Sequence changes in a nanobody against bile acid 7-dehydroxylase 1/3

Target, bile acid 7-dehydroxylase 1/3 from Eubacteriales, possibly a single domain: MTKSLARELGRSGIRVNAVAPGVTRTDMVAALPAEIVERISAPIPLGRIGEPEEVANVFLFLASDLSSYVTGTVISVDGAAQT

Starting nanobody (VHH): QVQLVETGGGLVQAGGSLRLSCAASGRTFGINFMAWFRQAPGTEREFVALITIRGTPFYADSVKGRFVISRDNDKNMAYLQMNSLKSEDTAIYYCGALGFVYDSSGRPVRLSDYWGQGTQVTVSS

Backbone model:
Amino acid sequence: MTKSLARELGRSGIRVNAVAPGVTRTDMVAALPAEIVERISAPIPLGRIGEPEEVANVFLFLASDLSSYVTGTVISVDGAAQT
Amino acid sequence: QVQLVETGGGLVQAGGSLRLSCAASGRTFGINFMAWFRQAPGTEREFVALITIRGTPFYADSVKGRFVISRDNDKNMAYLQMNSLKSEDTAIYYCGALGFVYDSSGRPVRLSDYWGQGTQVTVSS
């Protein structure tokens, strides 16, 4: 989907990318029992859940000219949990 | 953004079963985990169950072995099968989800929690 659309729209100067977040510490996740958070976090190679700002920064990067040659990719922001 | 609506609540005798459903609508692309919480009068909202986008479930100890969470990603639905119900399961059950927030141009810009309005489950003796 992302790559196919990026190839279709690239000649129009439109970049197409996606973000796949992992478990992220929103207020809902913060309300989980600590044991549940530990079990969810255990398989994450970076050893922790992500912060909302860490996902938002990737969205901002993809919206900015810093990523002007980036199109057709899905960026996982999951601490390598589901690579 | 995303709206969540719970259905399936009601009155049931102890030992009985209910199945709750949670339907997500609106801009549902990017919905991540879905969860059930509950709140009884005079208590804080407590975690019941969570299911990841890949289908891995997690349960509070108080419901493990009695409740089963599941989801259908194509329909943007989550379900809570509640078996062997006890009076202490009486509560308002809330569906929750982690999803994207979209800006005015229709682009996702961050994550947020979404909650439904809740559905009452009453377990009589």
């Amino acid at each position: 989907m992302t790559k196919s659309l990026a190839r279709e729209l690239g000649r129009s100067g439109i970049r197409v990318n996606a973000v796949a977040p992992g478990v992220t510490r929103t207020d809902m996740v913060a309300a989980l029992p600590a044991e549940i958070v530990e079990r969810i976090s255990a398989p994450i190679p970076l050893g922790r859940i992500g912060e909302p700002e860490e996902v938002a920064n990737v969205f901002l990067f993809l919206a900015s000219d810093l990523s002007s040659y980036v199109t057709g990719t899905v960026i996982s922001v999951d601490g390598a949990a589901q690579t | 953004q995303v709206q969540l609506v719970e259905t399936g609540g009601g009155l049931v005798q102890a030992g009985g079963s209910l199945r709750l459903s949670c339907a997500a609508s609106g801009r549902t692309f990017g919905i991540n985990f879905m969860a059930w919480f509950r709140q009884a009068p005079g208590t804080e909202r407590e975690f019941v169950a969570l299911i990841t986008i890949r289908g891995t479930p997690f349960y509070a100890d108080s419901v493990k072995g009695r409740f089963v969470i599941s989801r259908d990603n194509d329909k943007n639905m989550a379900y809570l099968q509640m078996n062997s119900l006890k009076s202490e399961d009486t509560a308002i059950y809330y569906c929750g989800a982690l999803g994207f927030v979209y800006d005015s141009s229709g682009r996702p810009v961050r994550l947020s929690d979404y909650w439904g309005q809740g559905t009452q489950v009453t377990v009589s003796s």

The site on the target ran from a strand and loop at Val19 to Thr26 into a helical stretch bearing Met28, Leu32, Ile36, Arg39 and Ile40. It also took in a helix face formed by Pro52, Val55, Ala56 and Phe59, and the C-terminal residues Asp78, Gln82 and Thr83. Numbering is sequential along each chain, not by an antibody scheme. All structures and binding outcomes here were computed, and none came from an assay.

Step 1 made A97L and P108I in CDR3. Binder Ala97 had grazed target Met28, and Pro108 had rested against target Phe59. Predicted binding deteriorated sharply versus the starting sequence. No reliable pose emerged, so neither change could be singled out.

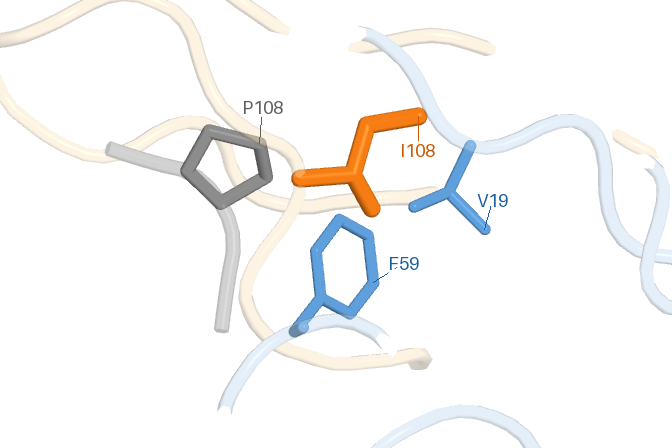
P108I laid onto the earlier pose, with the old side chain gray, the new one orange, and target Val19 and Phe59 blue. Throughout, dashed lines are the polar contacts of just the one model drawn; the description keeps to bonds found in a majority of the models.

Step 2 made L98I and D113L in CDR3. Binder Leu98 had packed against target Thr26, while Asp113 had hydrogen-bonded to target Thr26 and the backbone of Asp27 and Met28. Modeling suggested that the pair greatly loosened binding. The binder could not be placed with confidence, plausibly because leucine cannot make the aspartate's hydrogen bonds.

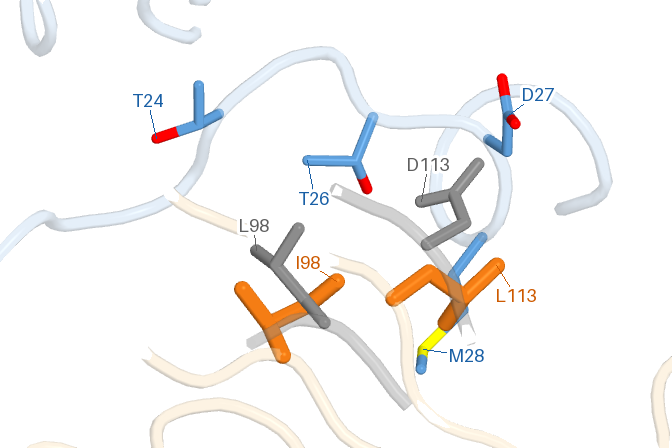
D113L and L98I beside target Thr24, Thr26, Asp27 and Met28.

Step 3 paired D113L with A35F in CDR1, where the alanine had lightly touched target Met28. Scoring suggested much poorer binding than for the starting sequence. Again there was no dependable pose. Losing binder Asp113 was the common thread with step 2, although the phenylalanine may also have been too large.

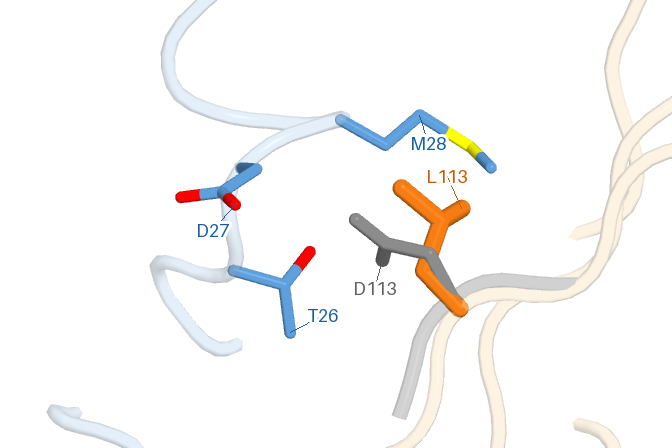
D113L laid onto the earlier pose, with target Thr26, Asp27 and Met28.

Step 4 concerned R110G and L111G in CDR3. Binder Arg110 had brushed target Ala56 and Phe59, and Leu111 had packed against target Pro21, Thr24 and Val55. Predicted affinity fell far below that of the starting sequence. Neither glycine held a steady contact, the pose moved, and binder Phe100 came off target Phe59. Lost hydrophobic packing and a floppier loop were both likely causes.

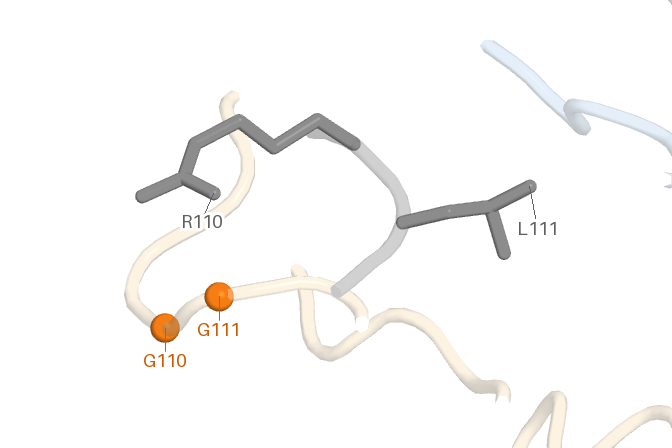
L111G and R110G, with the old binder laid onto the new pose.

Step 5 made F33Q in CDR1 and F58Y in CDR2. Binder Phe33 had lain against target Met28 and Val29, and Phe58 against target Arg39 and Ile40. The pair probably improved binding, according to the model, and was carried forward as the parent sequence. Tyr58 kept the same packing, Gln33 only skimmed target Gly22 to Thr24, Met28 and Val29, and binder Phe37 gained target Ala31, while binder Leu50 lost target Ile40. A flexible polar side chain may have suited the nearby loop backbone, but the two changes were not separated.

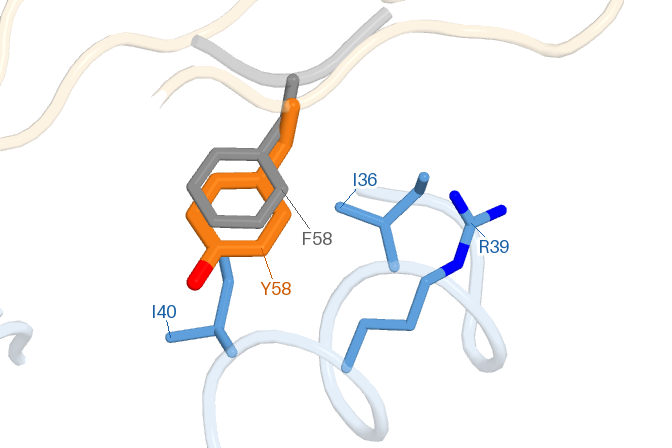
F58Y beside target Ile36, Arg39 and Ile40.

Step 6 made Y59P in CDR2 and L111I in CDR3. Binder Tyr59 had scarcely reached target Ile36 and Arg39, whereas Leu111 had sat against target Pro21, Thr24 and Val55. Computed binding improved over the parent sequence, and both changes were kept. Pro59 stayed peripheral, and Ile111 packed against target Thr24, Pro52 and Val55. Binder Ala35 and Phe37 gained packing against target Met28 and Leu32, respectively, suggesting that one or both changes let the nanobody sit more snugly.

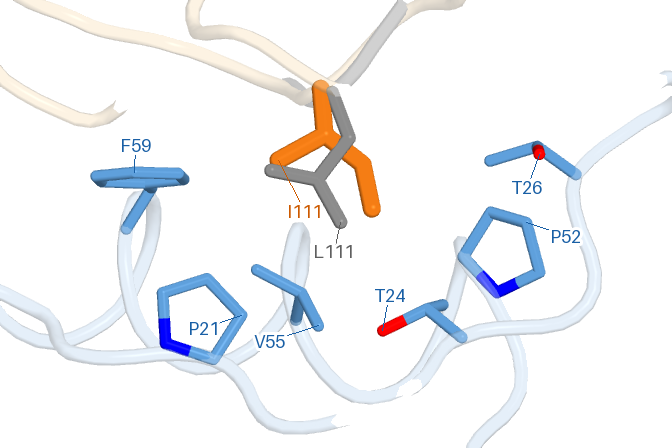
L111I among target Pro21, Thr24, Pro52 and Val55.

Step 7 made Y58L in CDR2 and R107L in CDR3. Binder Tyr58 had covered target Arg39 and Ile40, and Arg107 had leaned on target Ala63. The modeled complex suggested much looser binding than for the parent sequence. Leu58 retained only target Ile40, Leu107 hardly met target Ala63, and the packing just gained by binder Ala35 and Phe37 disappeared. A flat ring may support the arginine side chain better than leucine does.

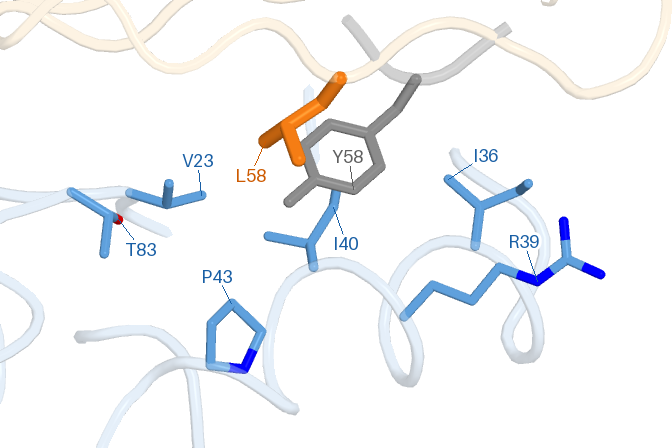
Y58L near target Ile36, Arg39, Ile40 and Pro43.

Step 8 made T52D in CDR2 and P108L in CDR3. Binder Thr52 had packed against target Thr83 and hydrogen-bonded to its backbone, and Pro108 had contacted target Phe59. Scoring suggested far poorer binding. Leu108 still met target Phe59, but Asp52 lost target Thr83 and only grazed Val23, while several other contacts rearranged. The aspartate was the likelier cause, since it put a largely unpartnered charge where threonine had fitted.

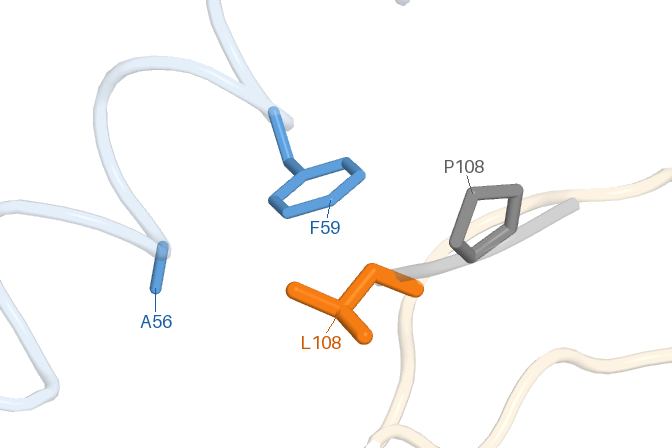
P108L beside target Ala56 and Phe59.

Step 9 concerned G96F and I111T in CDR3. Binder Gly96 had just reached target Met28, and Ile111 had packed against target Thr24, Pro52 and Val55. Relative to the parent sequence, predicted affinity was greatly lowered. Without a reliable pose, crowding by the new ring and a poorer hydrophobic fit for threonine remained conjectures.

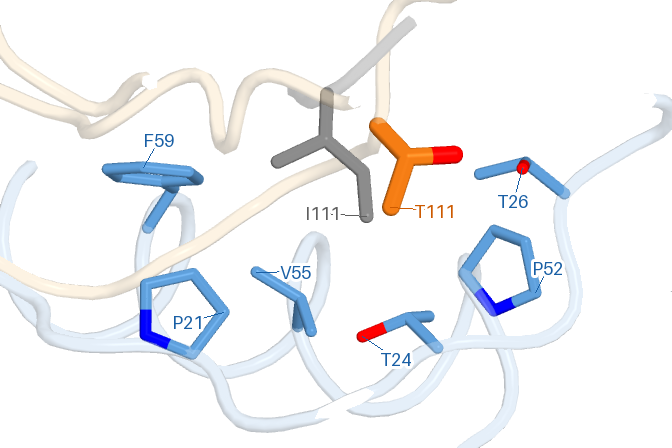
I111T laid onto the earlier pose, near target Thr24, Pro52 and Val55.

Step 10 combined the same I111T with A35M, replacing an alanine that had packed against target Met28. The pair probably impaired binding, and by a wide computed margin. No pose was trustworthy. Methionine may have overfilled the alanine's space, though the shared threonine could account for both this result and step 9.

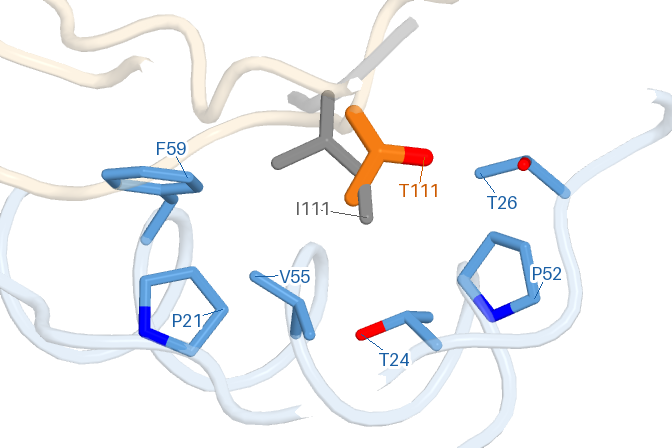
I111T overlaid on the earlier pose, with target Pro21, Thr24, Pro52 and Val55.

Step 11 made I53R in CDR2 together with P108L. Binder Ile53 had made only glancing contact with target Thr83, and Pro108 had rested on target Phe59. Predicted binding improved over the parent sequence, and both changes were carried forward. Arg53 packed against target Ala20, hydrogen-bonded to the Pro21 backbone and formed a salt bridge with Asp78. Leu108 spanned target Ala56 and Phe59. Charge pairing and wider hydrophobic cover could both have helped, and the tolerance of Leu108 here pointed further to T52D in step 8.

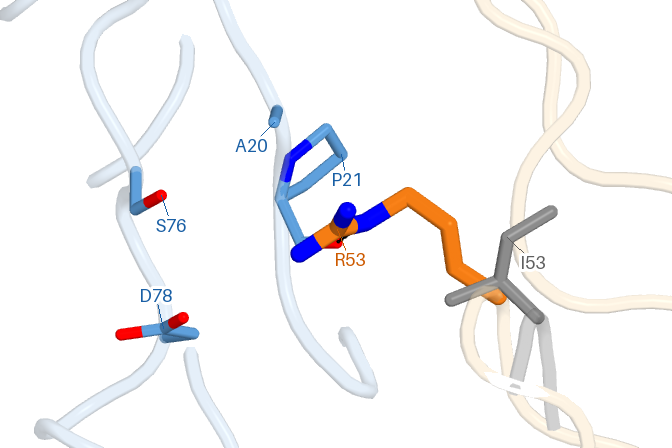
I53R beside target Ala20, Pro21, Ser76 and Asp78.

Step 12 made Q33F and P59Y, restoring two starting residues. Binder Gln33 had by now formed a hydrogen bond to the backbone of target Thr24, while Pro59 had only skimmed target Ile36 and Arg39. The modeled complex suggested that the pair greatly loosened binding. Phe33 regained target Met28 and Val29, and Tyr59 stayed marginal, but the pose shifted and binder Asn32, Ala35 and Phe37 each lost packing. The ring's contacts apparently did not repay the lost hydrogen bond and altered seating.

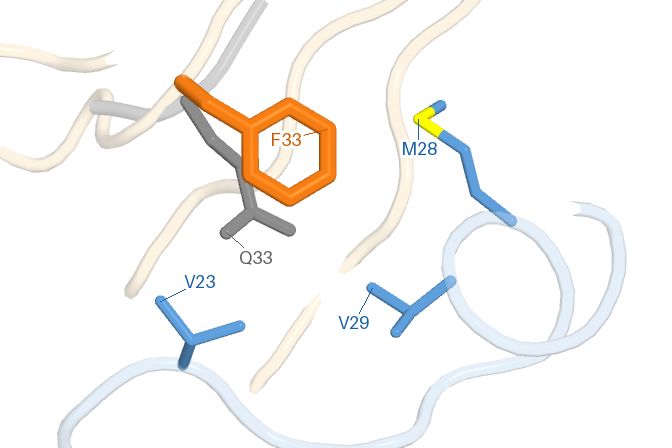
Q33F near target Val23, Met28 and Val29, with the old binder laid onto the new pose.

Step 13 made G96F and D113Y. Binder Gly96 had brushed target Met28, and Asp113 had held its hydrogen bonds to target Thr26, Asp27 and Met28. Scoring suggested much poorer binding than for the parent sequence. As with the other replacements of Asp113, no convincing pose formed. A compact carboxylate probably suits the backbone amides at the start of this target helix, although G96F may have contributed.

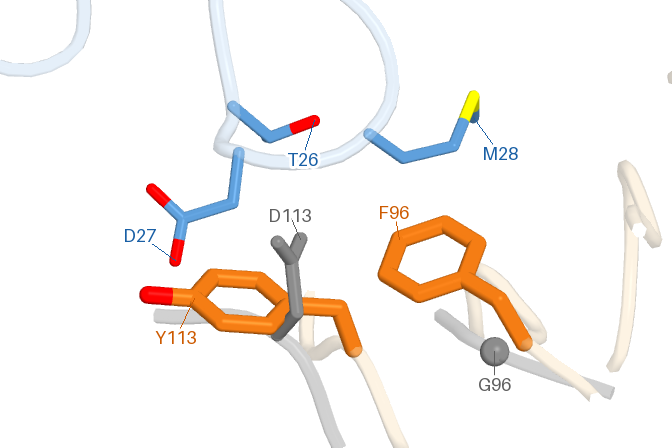
D113Y and G96F beside target Thr26, Asp27 and Met28.

Step 14 concerned L50S in CDR2 and L98H in CDR3. Binder Leu50 had lightly touched target Val29, Leu32 and Ile40, and Leu98 had packed against target Thr24 and Thr26. Expected affinity dropped steeply relative to the parent sequence. His98 packed more widely and hydrogen-bonded to both threonines, yet the pose moved and binder Gln33 lost its own bond to target Thr24. The local gains may have come at the expense of the overall fit, or serine may have been too small and polar for its hydrophobic neighbors.

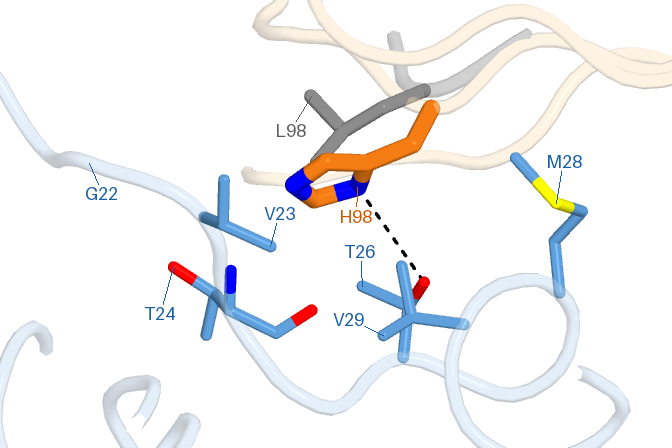
L98H near target Val23, Thr24, Thr26 and Val29, with the old binder laid onto the new pose.

Step 15 made R53S and P59G in CDR2. Binder Arg53 had engaged target Ala20, Pro21 and Asp78, and Pro59 had sat at the fringe of target Ile36 and Arg39. In the model, the pair probably impaired binding severely. Ser53 merely grazed target Pro21. Gly59 gained a backbone hydrogen bond to target Arg39, but binder Asp61 lost its salt bridge to that residue. The loss of charge pairing at both sites was a likely reason.

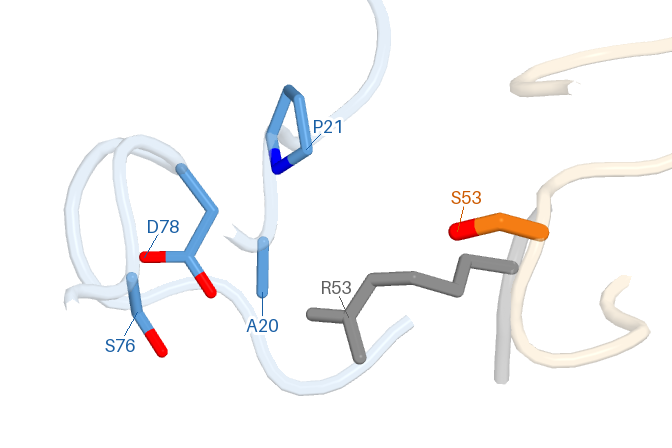
R53S beside target Ala20, Pro21, Ser76 and Asp78.

Step 16 made Y58L and L98S. Binder Tyr58 had lain against target Arg39 and Ile40, and Leu98 against target Thr24 and Thr26. Predicted binding deteriorated sharply versus the parent sequence. Leu58 kept both partners this time, so its contacts did not explain the drop. Ser98 exchanged packing for a hydrogen bond to target Thr26, and binder Phe37 and Ile111 lost target Ala31 and Ala56, respectively. New polar contacts again seemed a poor trade for the existing fit.

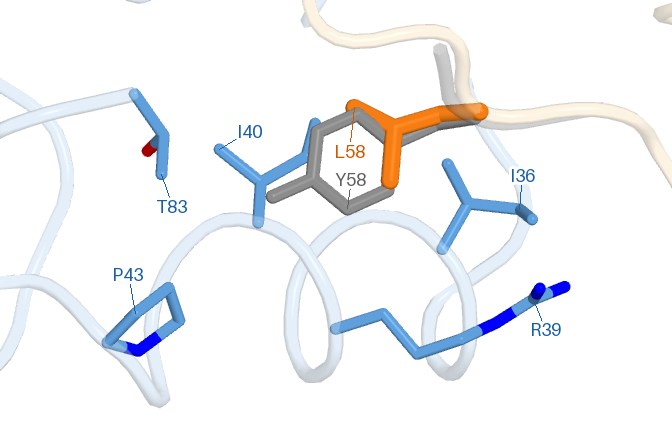
Y58L among target Ile36, Arg39, Ile40, Pro43 and Thr83.

The best design came from step 11 and carried F33Q, I53R, F58Y, Y59P, P108L and L111I. It was predicted to bind far better than the start, with a confidently modeled interface.

Final sequence: QVQLVETGGGLVQAGGSLRLSCAASGRTFGINQMAWFRQAPGTEREFVALITRRGTPYPADSVKGRFVISRDNDKNMAYLQMNSLKSEDTAIYYCGALGFVYDSSGRLVRISDYWGQGTQVTVSS

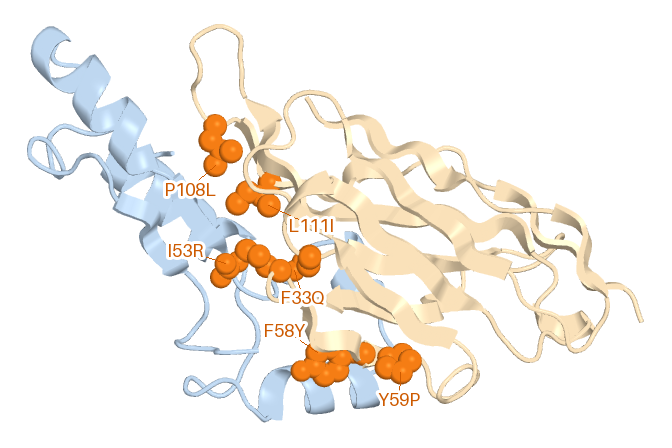
The whole final complex, with the target pale blue, the binder pale orange and the side chains that differ from the start as orange spheres.

The predictions favored a binder with Asp113 hydrogen-bonded to target Thr26 through Met28, and with a small Ala35 and aromatic Phe37 and Trp115 around that methionine. Binder Phe47 and Tyr58 extended the aromatic cover along target Leu32 to Ile40. In CDR3, hydrophobic Leu98 suited target Thr24 and Thr26, while binder Phe100, Tyr102, Leu108 and Ile111 covered the target helix from Pro52 to Phe59. Polar residues were favored where they had a definite partner: binder Gln33 with the backbone of target Thr24, Thr52 with target Thr83, and Arg53 with target Asp78.

The predictions disfavored variants that added bulk at binder positions 35, 96 or 97, replaced Asp113, put aspartate at 52, shortened Arg53, removed the ring at 58, or put small or polar residues at 98 or 111. Because every step changed two residues, these preferences remain inferences from pairs.